The target is a DUF3846 domain-containing protein from Caudoviricetes: MTKGILIPFDNDEPIREVEFNGLQDMYQLIDCQTVDRIGTDKLTFWCDDEGLFHPEARERMNARAMQLLAYETGNGIGDFGSPMVGNFLIDGPAGLRGEETDVPDWVKDFAFTWSTKPPKEDATNG

The starting design is a 64-residue minibinder: MKTLRILMRELDKEDEEEAKKKLEAMIKQFLIDDGYEVDISVTVEEDENGDLFLVVRYTPVPAQ

Predicted complex (target, then binder):
Amino acid sequence: MTKGILIPFDNDEPIREVEFNGLQDMYQLIDCQTVDRIGTDKLTFWCDDEGLFHPEARERMNARAMQLLAYETGNGIGDFGSPMVGNFLIDGPAGLRGEETDVPDWVKDFAFTWSTKPPKEDATNG
Amino acid sequence: MKTLRILMRELDKEDEEEAKKKLEAMIKQFLIDDGYEVDISVTVEEDENGDLFLVVRYTPVPAQ
């Protein structure tokens, strides 16, 4: 079992800790049939490989995942080629033999700090 | 109307106008490629704790 963090695209759904084993669990957690990944020195971001082609992709941009990736890589939020779309499963870097590794503990603390306290205004200009 | 809120970090704050332009361009191009015309704005807003956010507000309208 590998420990990960699931970051739903829907801001009303909480970021949560998960355990998974293999691709079938990833498909179920992300809600997809094929996964893609973005690897950094310390994290792997798993997502739907076809997420950008989803007919509702415009409503599935994942601001919280984009914030974590920008933080981890030292980039500005606008430095990416496209938005991240859909649900994201975060675990550690690939092991030496390609195995999945547990998400670092600091990511859990970061995710709760970043995503649970957005200030809200009434949608008067919405 | 859809709203995205993205916490600004030091890199974004160093050139706020560039951060706004890049984020706007990325989202606008994504929506255009998806077949939508967009009325989009990106503003910098401060919350109660003094944290700065890039706030993207957009309303996609199907092209043609």
């Amino acid at each position: 079992m590998t420990k990960g963090i699931l970051i739903p695209f829907d801001n009303d759904e909480p970021i949560r800790e998960v355990e998974f084993n293999g691709l079938q669990d990833m498909y179920q957690l992300i809600d997809c049939q094929t996964v893609d990944r973005i690897g950094t020195d310390k994290l792997t971001f798993w997502c739907d490989d076809e997420g950008l082609f989803h007919p509702e992709a415009r409503e599935r941009m994942n601001a919280r995942a984009m914030q974590l990736l920008a933080y981890e890589t030292g980039n500005g939020i606008g430095d990416f080629g496209s938005p991240m779309v859909g649900n994201f499963l975060i675990d550690g870097p690939a092991g030496l033999r390609g195995e999945e590794t547990d998400v670092p503990d600091w990511v859990k603390d970061f995710a709760f700090t970043w995503s649970t306290k957005p200030p809200k205004e009434d949608a008067t200009n919405g | 109307m859809k709203t995205l809120r993205i916490l600004m970090r030091e890199l974004d704050k160093e050139d706020e106008e560039e951060a706004k332009k890049k984020l706007e361009a990325m989202i606008k191009q994504f929506l255009i490629d998806d077949g939508y015309e967009v009325d989009i704005s990106v503003t910098v807003e401060e919350d109660e704790n003094g944290d700065l956010f890039l706030v993207v507000r957009y309303t996609p309208v199907p092209a043609q």

The site spans target helices carrying Arg58, Ala63, Gln67 and Ala70, and loops carrying Met61 and the stretch from Gly74 to Pro83. All structures and effects on binding here are computed from a model's assessment of the interface, and none is measured. Each trial swaps binder residues in the reference, the best design so far.

Trial 1. What does Tyr58Val do in the binder's third strand?

Prediction: Computed binding goes down. The tyrosine hydrogen-bonds to the backbone of target Arg58 and rests against target Met61. The variant cannot be placed reliably, but short, branched valine may lack the reach this position needs.

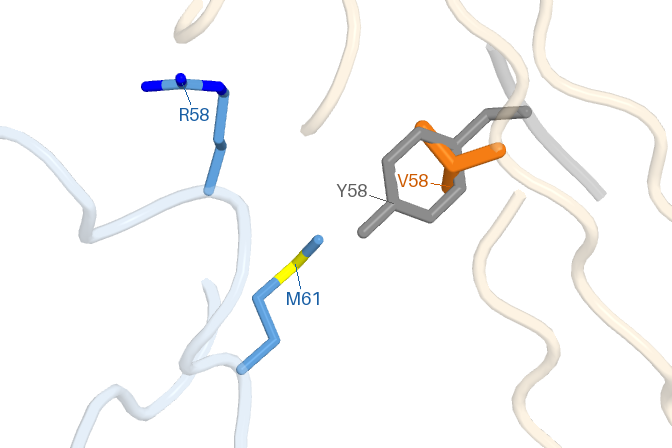
Tyr58Val beside target Arg58 and Met61, with the old side chain gray, the new one orange and target residues blue. Here and below, any dashes link polar atoms that lie close in one sampled model; some don't hold up in repeat predictions, and the text doesn't count them.

Trial 2. How does Met1Gln fare at the binder's N-terminus?

Prediction: The swap is predicted to be tolerated. Methionine only grazes target Asn125 and glutamine finds no lasting partner, so little seems to be at stake. The reference keeps Met1.

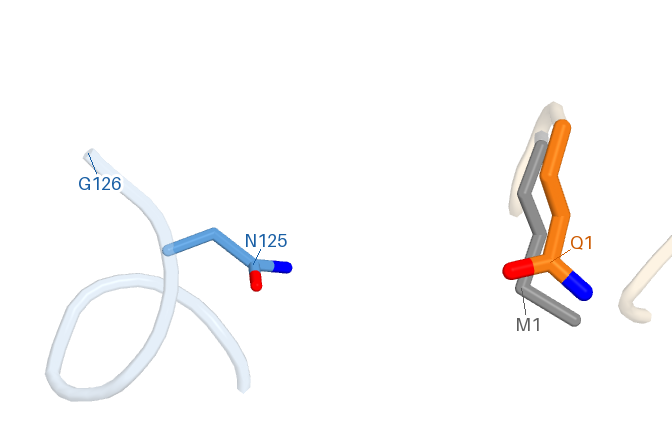
Met1Gln near target Asn125 and Gly126.

Trial 3. What follows from Leu11Gln in the first helix?

Prediction: Computed binding is about level, and the reference stands. Leucine merely brushes target Gly74, Asn75 and Gly76, suggesting little packing to lose, though the variant's pose is uncertain.

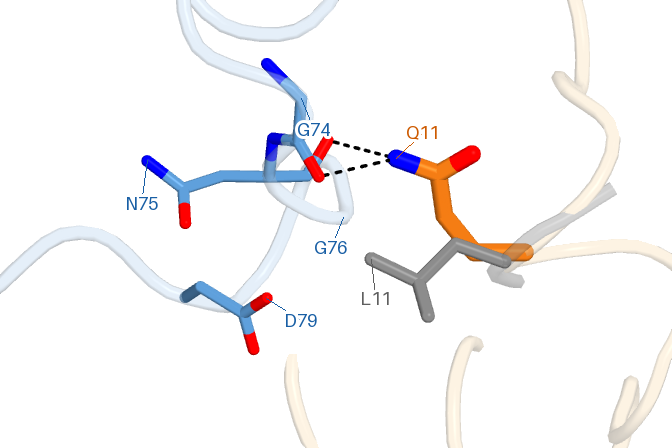
Leu11Gln with target Gly74, Asn75, Gly76 and Asp79.

Trial 4. What is the effect of Ile6Arg in the first strand?

Prediction: It is predicted to be damaging. Isoleucine nestles among target Ala63, Gln67 and Ile77. No dependable pose emerges with arginine, whose long, charged side chain probably suits this largely nonpolar spot poorly.

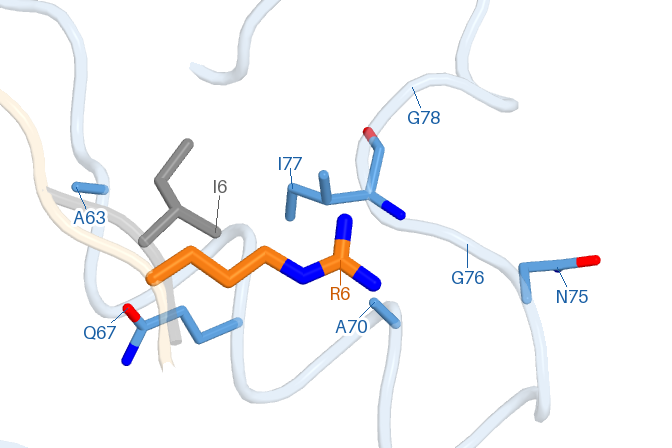
Ile6Arg among target Ala63, Gln67, Ala70 and Ile77.

Trial 5. How does the first helix take Leu11Met?

Prediction: Computed binding holds steady. Methionine lies against target Gly76, which leucine only skims. Elsewhere, binder Lys2 gains a salt bridge to target Glu59 and binder Leu23 meets target Ile77. These additions bring no clear benefit, and Leu11 stays.

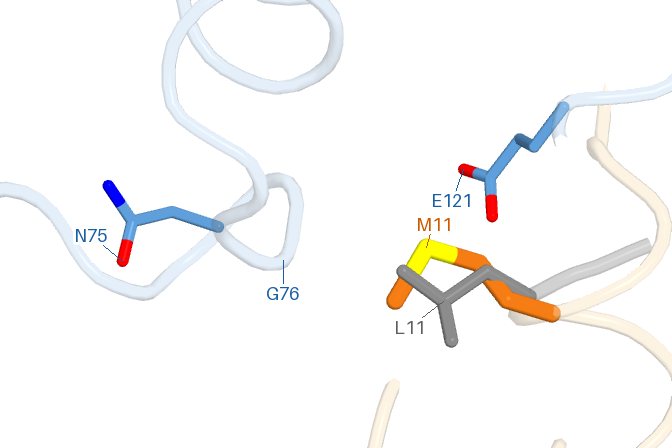
Leu11Met near target Asn75, Gly76 and Glu121.

Trial 6. What happens with Leu23Thr + Met26Leu in the second helix?

Prediction: Computed binding goes down. Binder Met26 fits against target Phe80, Ser82 and Pro83, while binder Leu23 lightly touches target Ile77 and Gly78. Branched leucine may fit the loop less well than flexible methionine, but the new pose is unresolved and either swap could be responsible.

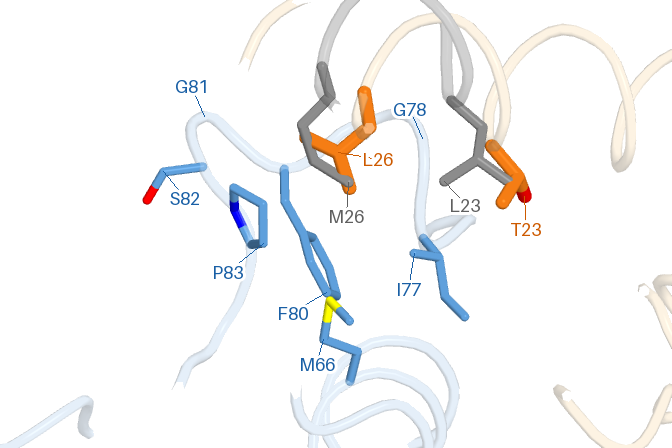
Leu23Thr + Met26Leu facing target Ile77, Gly78, Phe80, Ser82 and Pro83.

Trial 7. What comes of Ile6Asn in the first strand?

Prediction: This swap is predicted to be damaging. Isoleucine's packing with target Ala63, Gln67 and Ile77 gives way to an uncertain pose. Since both compact, neutral asparagine and long, charged arginine fall short, the position probably needs hydrophobic character.

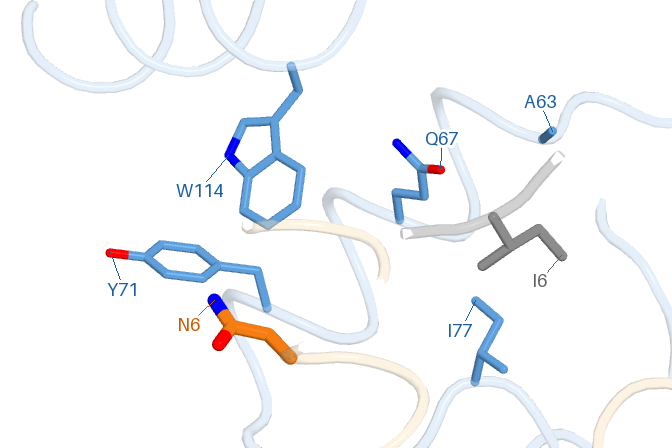
Ile6Asn with target Ala63, Gln67 and Ile77.

Trial 8. How does Pro60Ala in the third strand compare?

Prediction: Computed binding goes up, and the variant becomes the reference. Proline presses on target Arg58, whereas alanine hardly reaches it, and binder Phe30 also loses contact with that arginine. The contacts do not explain the gain; the strand may benefit from shedding proline's backbone constraint.

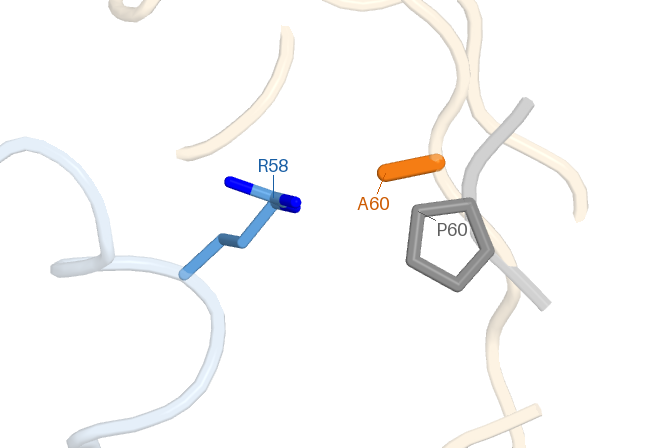
Pro60Ala beside target Arg58.

Trial 9. What does Asp12Val + Ala60Glu do across the first helix and third strand?

Prediction: The pair is predicted to be damaging. Binder Asp12 hydrogen-bonds to the backbone of target Ile77, which a valine side chain cannot do. Glutamate adds bulk and charge where alanine just brushes target Arg58. The variant has no trustworthy pose, and the two effects cannot be separated.

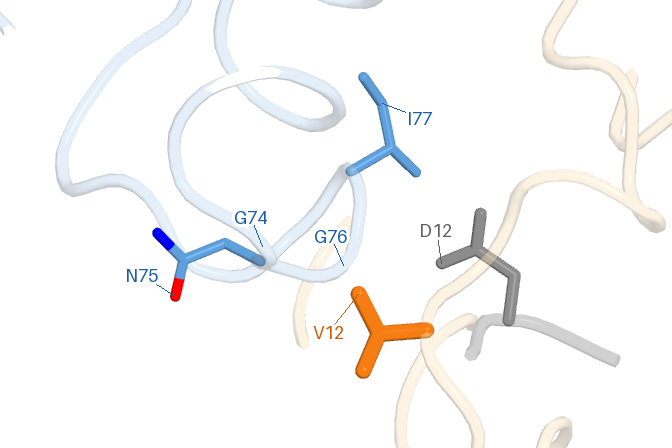
Asp12Val with target Gly74, Asn75, Gly76 and Ile77.

Trial 10. What is expected of Lys22Gln in the second helix?

Prediction: Computed binding goes down. Lysine lies along target Gly78 and forms a salt bridge with target Asp79. Glutamine's placement is unclear, but it is neutral, so losing the charge pair is a plausible cause.

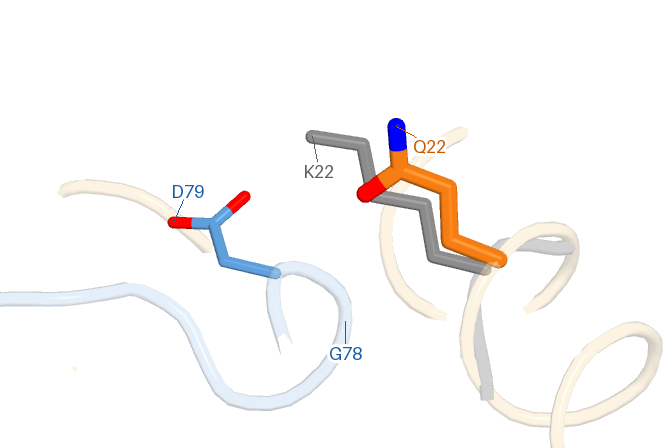
Lys22Gln beside target Gly78 and Asp79.

Trial 11. How does the same helix respond to Met26Ser?

Prediction: The swap is predicted to be damaging. Small, polar serine probably cannot fill the space methionine occupies against target Phe80, Ser82 and Pro83. Although the variant's pose is unsettled, this single swap points to position 26 mattering by itself.

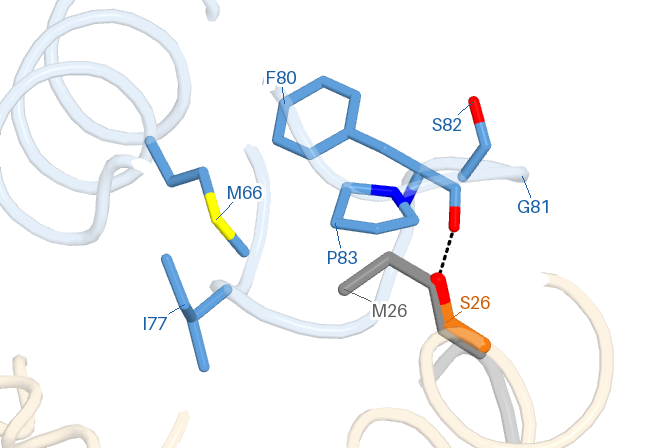
Met26Ser facing target Phe80, Ser82 and Pro83.

Trial 12. What happens with Arg9Thr, in the loop after the first strand?

Prediction: Computed binding goes up sharply, making this the reference. Before the swap, arginine hydrogen-bonds to the backbones of target Ala70 and Asn75 and leans on target Tyr71. Threonine keeps the bond to target Asn75 and packs against target Ala70 and Ile77.

Binder Ile6, Leu7 and Asp12 gain packing with target Met66, Gln67 and Gly76, respectively, while binder Leu11 leaves target Gly76. The shorter side chain may let this whole edge settle more snugly.

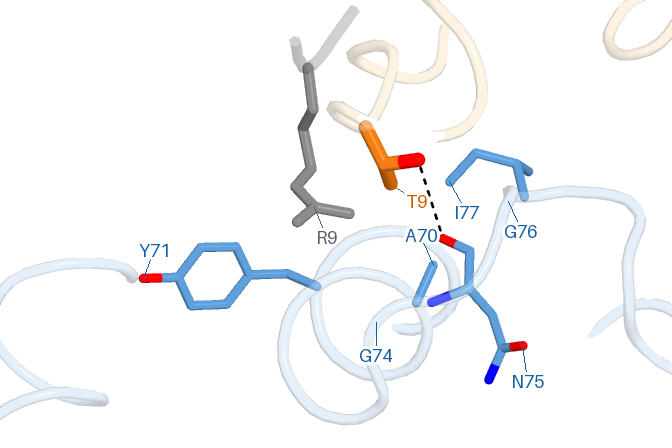
Arg9Thr among target Ala70, Tyr71, Asn75 and Ile77.

Trial 13. How does Leu11Lys + Phe53Trp fare in the first helix and third strand?

Prediction: The pair is predicted to be advantageous, and both swaps carry forward. Lysine retains leucine's contact with target Asn75, adds target Gly76 and forms a salt bridge with target Asp79. Binder Phe30 loses touch with target Leu52. Neither aromatic residue at binder position 53 steadily contacts the target. Positive charge near the loop's aspartate may help, but an indirect contribution from tryptophan cannot be excluded.

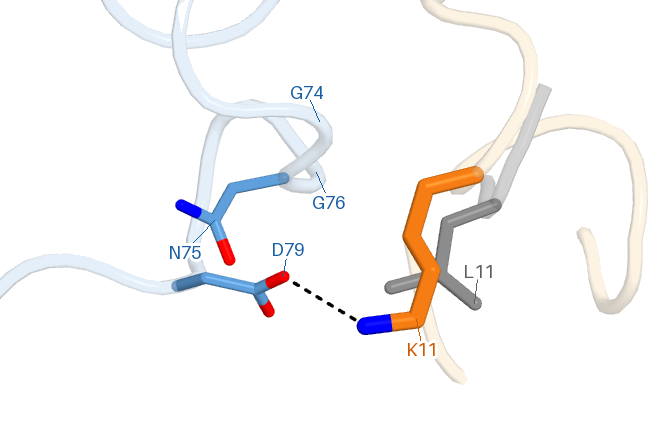
Leu11Lys with target Asn75, Gly76 and Asp79.

Trial 14. What follows from Ile27Met + Leu31Ala in the second helix?

Prediction: Computed binding goes down steeply. Methionine preserves isoleucine's contact with target Met61, but alanine loses leucine's hold on target Arg58. Binder Met26 also parts from target Gly78 and Phe80. A salt bridge gained between binder Asp34 and target Arg58 does not compensate. The helix probably sits less well, though neither swap can be singled out.

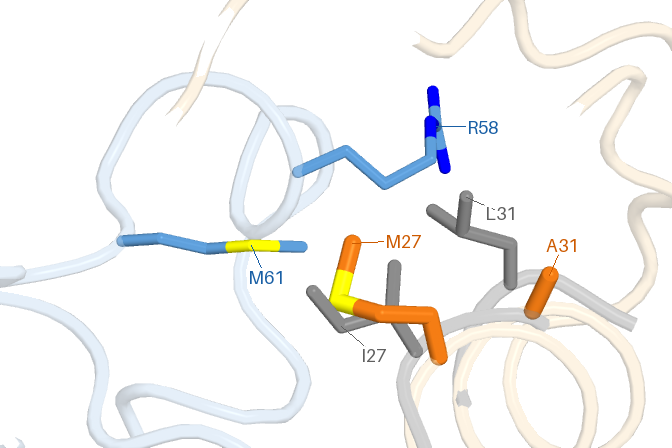
Ile27Met + Leu31Ala beside target Arg58 and Met61.

Trial 15. What does Glu48Asn + Asn49Tyr do in the loop before the third strand?

Prediction: The pair is predicted to be tolerated, leaving the reference unchanged. Binder position 48 has no stable target partner either way. Tyrosine at 49 reaches target Lys117 where asparagine has no lasting contact, but this seems to add little.

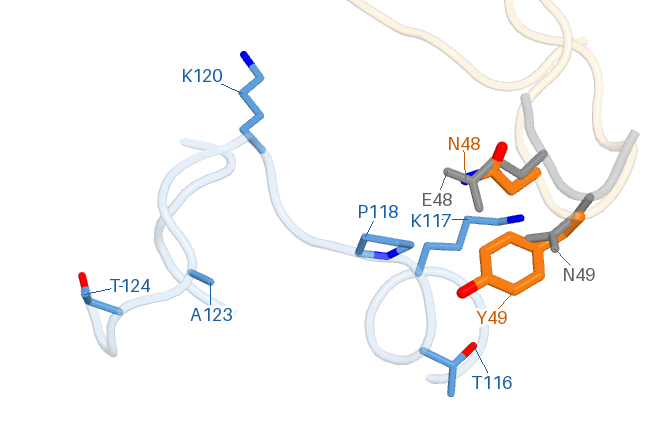
Glu48Asn + Asn49Tyr near target Thr116, Lys117 and Pro118.

Trial 16. How does Lys11Arg in the first helix compare?

Prediction: Computed binding is essentially unchanged, and Lys11 stays. Arginine keeps the packing with target Asn75 and Gly76 but lacks the salt bridge to target Asp79. That particular bridge therefore looks dispensable, at least while the positive charge remains.

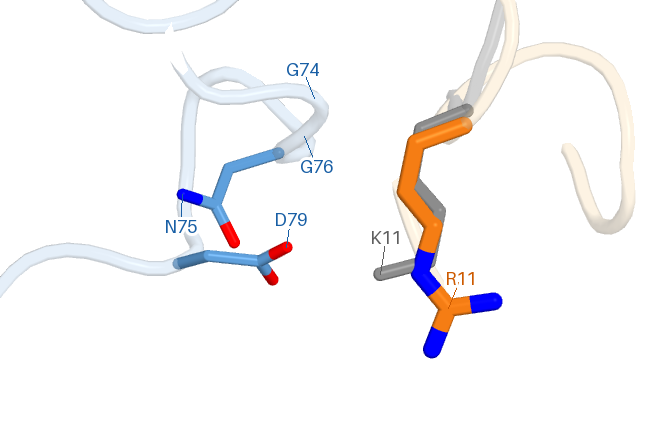
Lys11Arg with target Asn75, Gly76 and Asp79.

Trial 17. What comes of Leu4Glu + Met26Phe in the first strand and second helix?

Prediction: The pair is predicted to be severely damaging. Binder Leu4 covers target Met61 and Ala63, and binder Met26 fits against target Gly78, Phe80, Ser82 and Pro83. Glutamate may bury a charge on a nonpolar patch, and the rigid ring may crowd the loop. With two swaps and no reliable pose, the cause remains open.

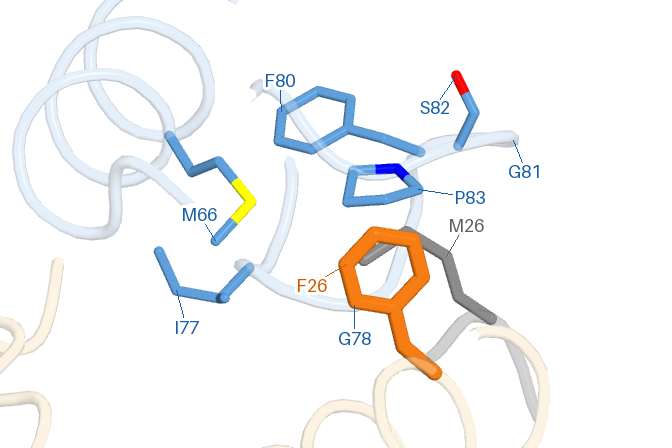
Met26Phe facing target Gly78, Phe80, Ser82 and Pro83.

Trial 18. What is the effect of Arg5Ile in the first strand?

Prediction: Computed binding stays about the same, so Arg5 remains. Arginine grazes target Ala63, whereas isoleucine rests on target Pro118 and Pro119. Binder Lys2 loses its salt bridge to target Glu59, so the changes may offset each other or simply matter little.

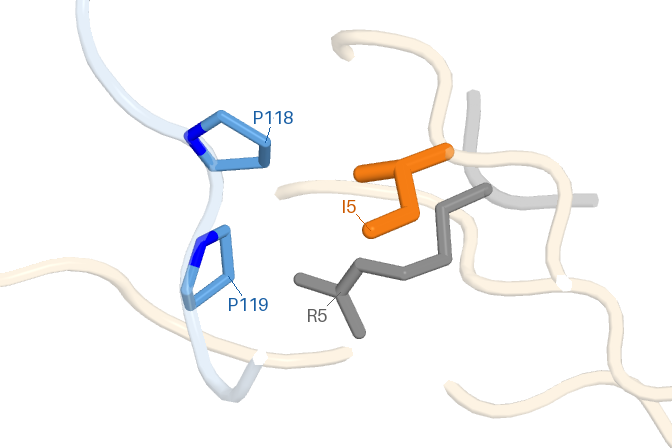
Arg5Ile beside target Pro118 and Pro119.

Trial 19. How does the third strand take Tyr58Leu?

Prediction: The swap is predicted to be tolerated but is not kept. Leucine lacks tyrosine's hydrogen bond to the backbone of target Arg58 and only skims target Met61. Binder Thr3 gains a hydrogen bond to target Glu121, while binder Lys2 loses its bridge to target Glu59. Tyrosine's bond thus seems optional here. Leucine may suit the space better than valine, though the two are tested on different references.

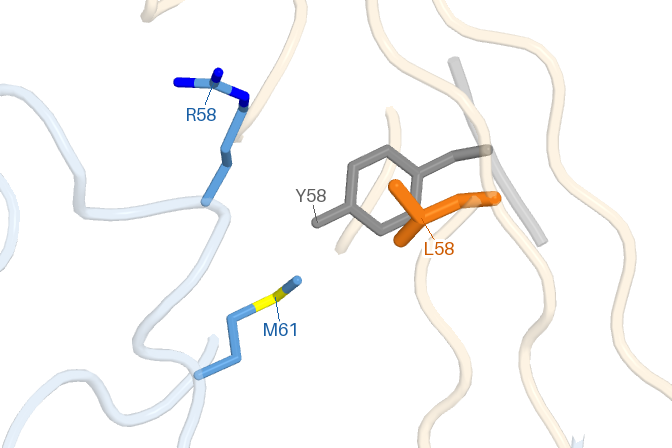
Tyr58Leu beside target Arg58 and Met61.

The best design comes from trial 13 and carries Arg9Thr + Leu11Lys + Phe53Trp + Pro60Ala, with a confidently modelled interface and predicted binding far better than the start: MKTLRILMTEKDKEDEEEAKKKLEAMIKQFLIDDGYEVDISVTVEEDENGDLWLVVRYTAVPAQ

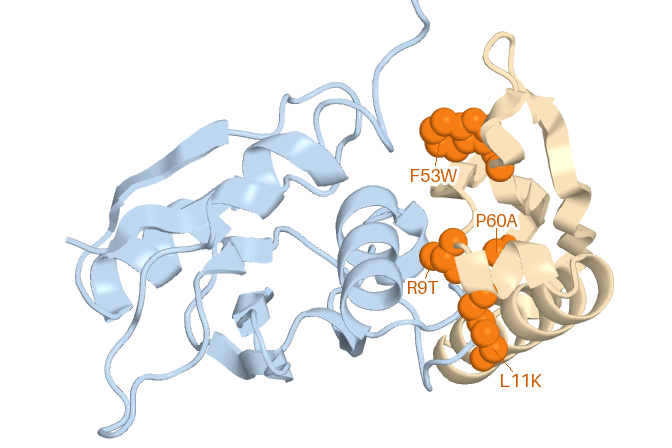
The final complex, with the target pale blue, the binder pale orange and side chains that differ from the start as orange spheres.

Against this target, the predictions favor a hydrophobic center. Binder Ile6 meets target Ala63, Met66, Gln67 and Ile77, while flexible binder Met26 follows the loop around target Phe80. Binder Leu4, Ile27 and Phe30 surround target Met61, and binder Leu31 lies against target Arg58. Position 58 of the binder accepts tyrosine or, in the final background, leucine.

Around that center, they favor polar binder residues matched to the target's glycine-rich loop: compact Thr9 and Asp12 bonding to its backbone, Lys22 pairing with target Asp79, and lysine or arginine at position 11, both tested only alongside Trp53. Alanine is preferred to proline at binder position 60.

In the binder, the predictions disfavor polar residues at 6, serine at 26, glutamine at 22 and valine at 58. Paired swaps also suggest caution with charge at 4, valine at 12, other shapes at 26 and a shortened side chain at 31. Extra contacts with the target's C-terminal stretch bring no clear predicted gain.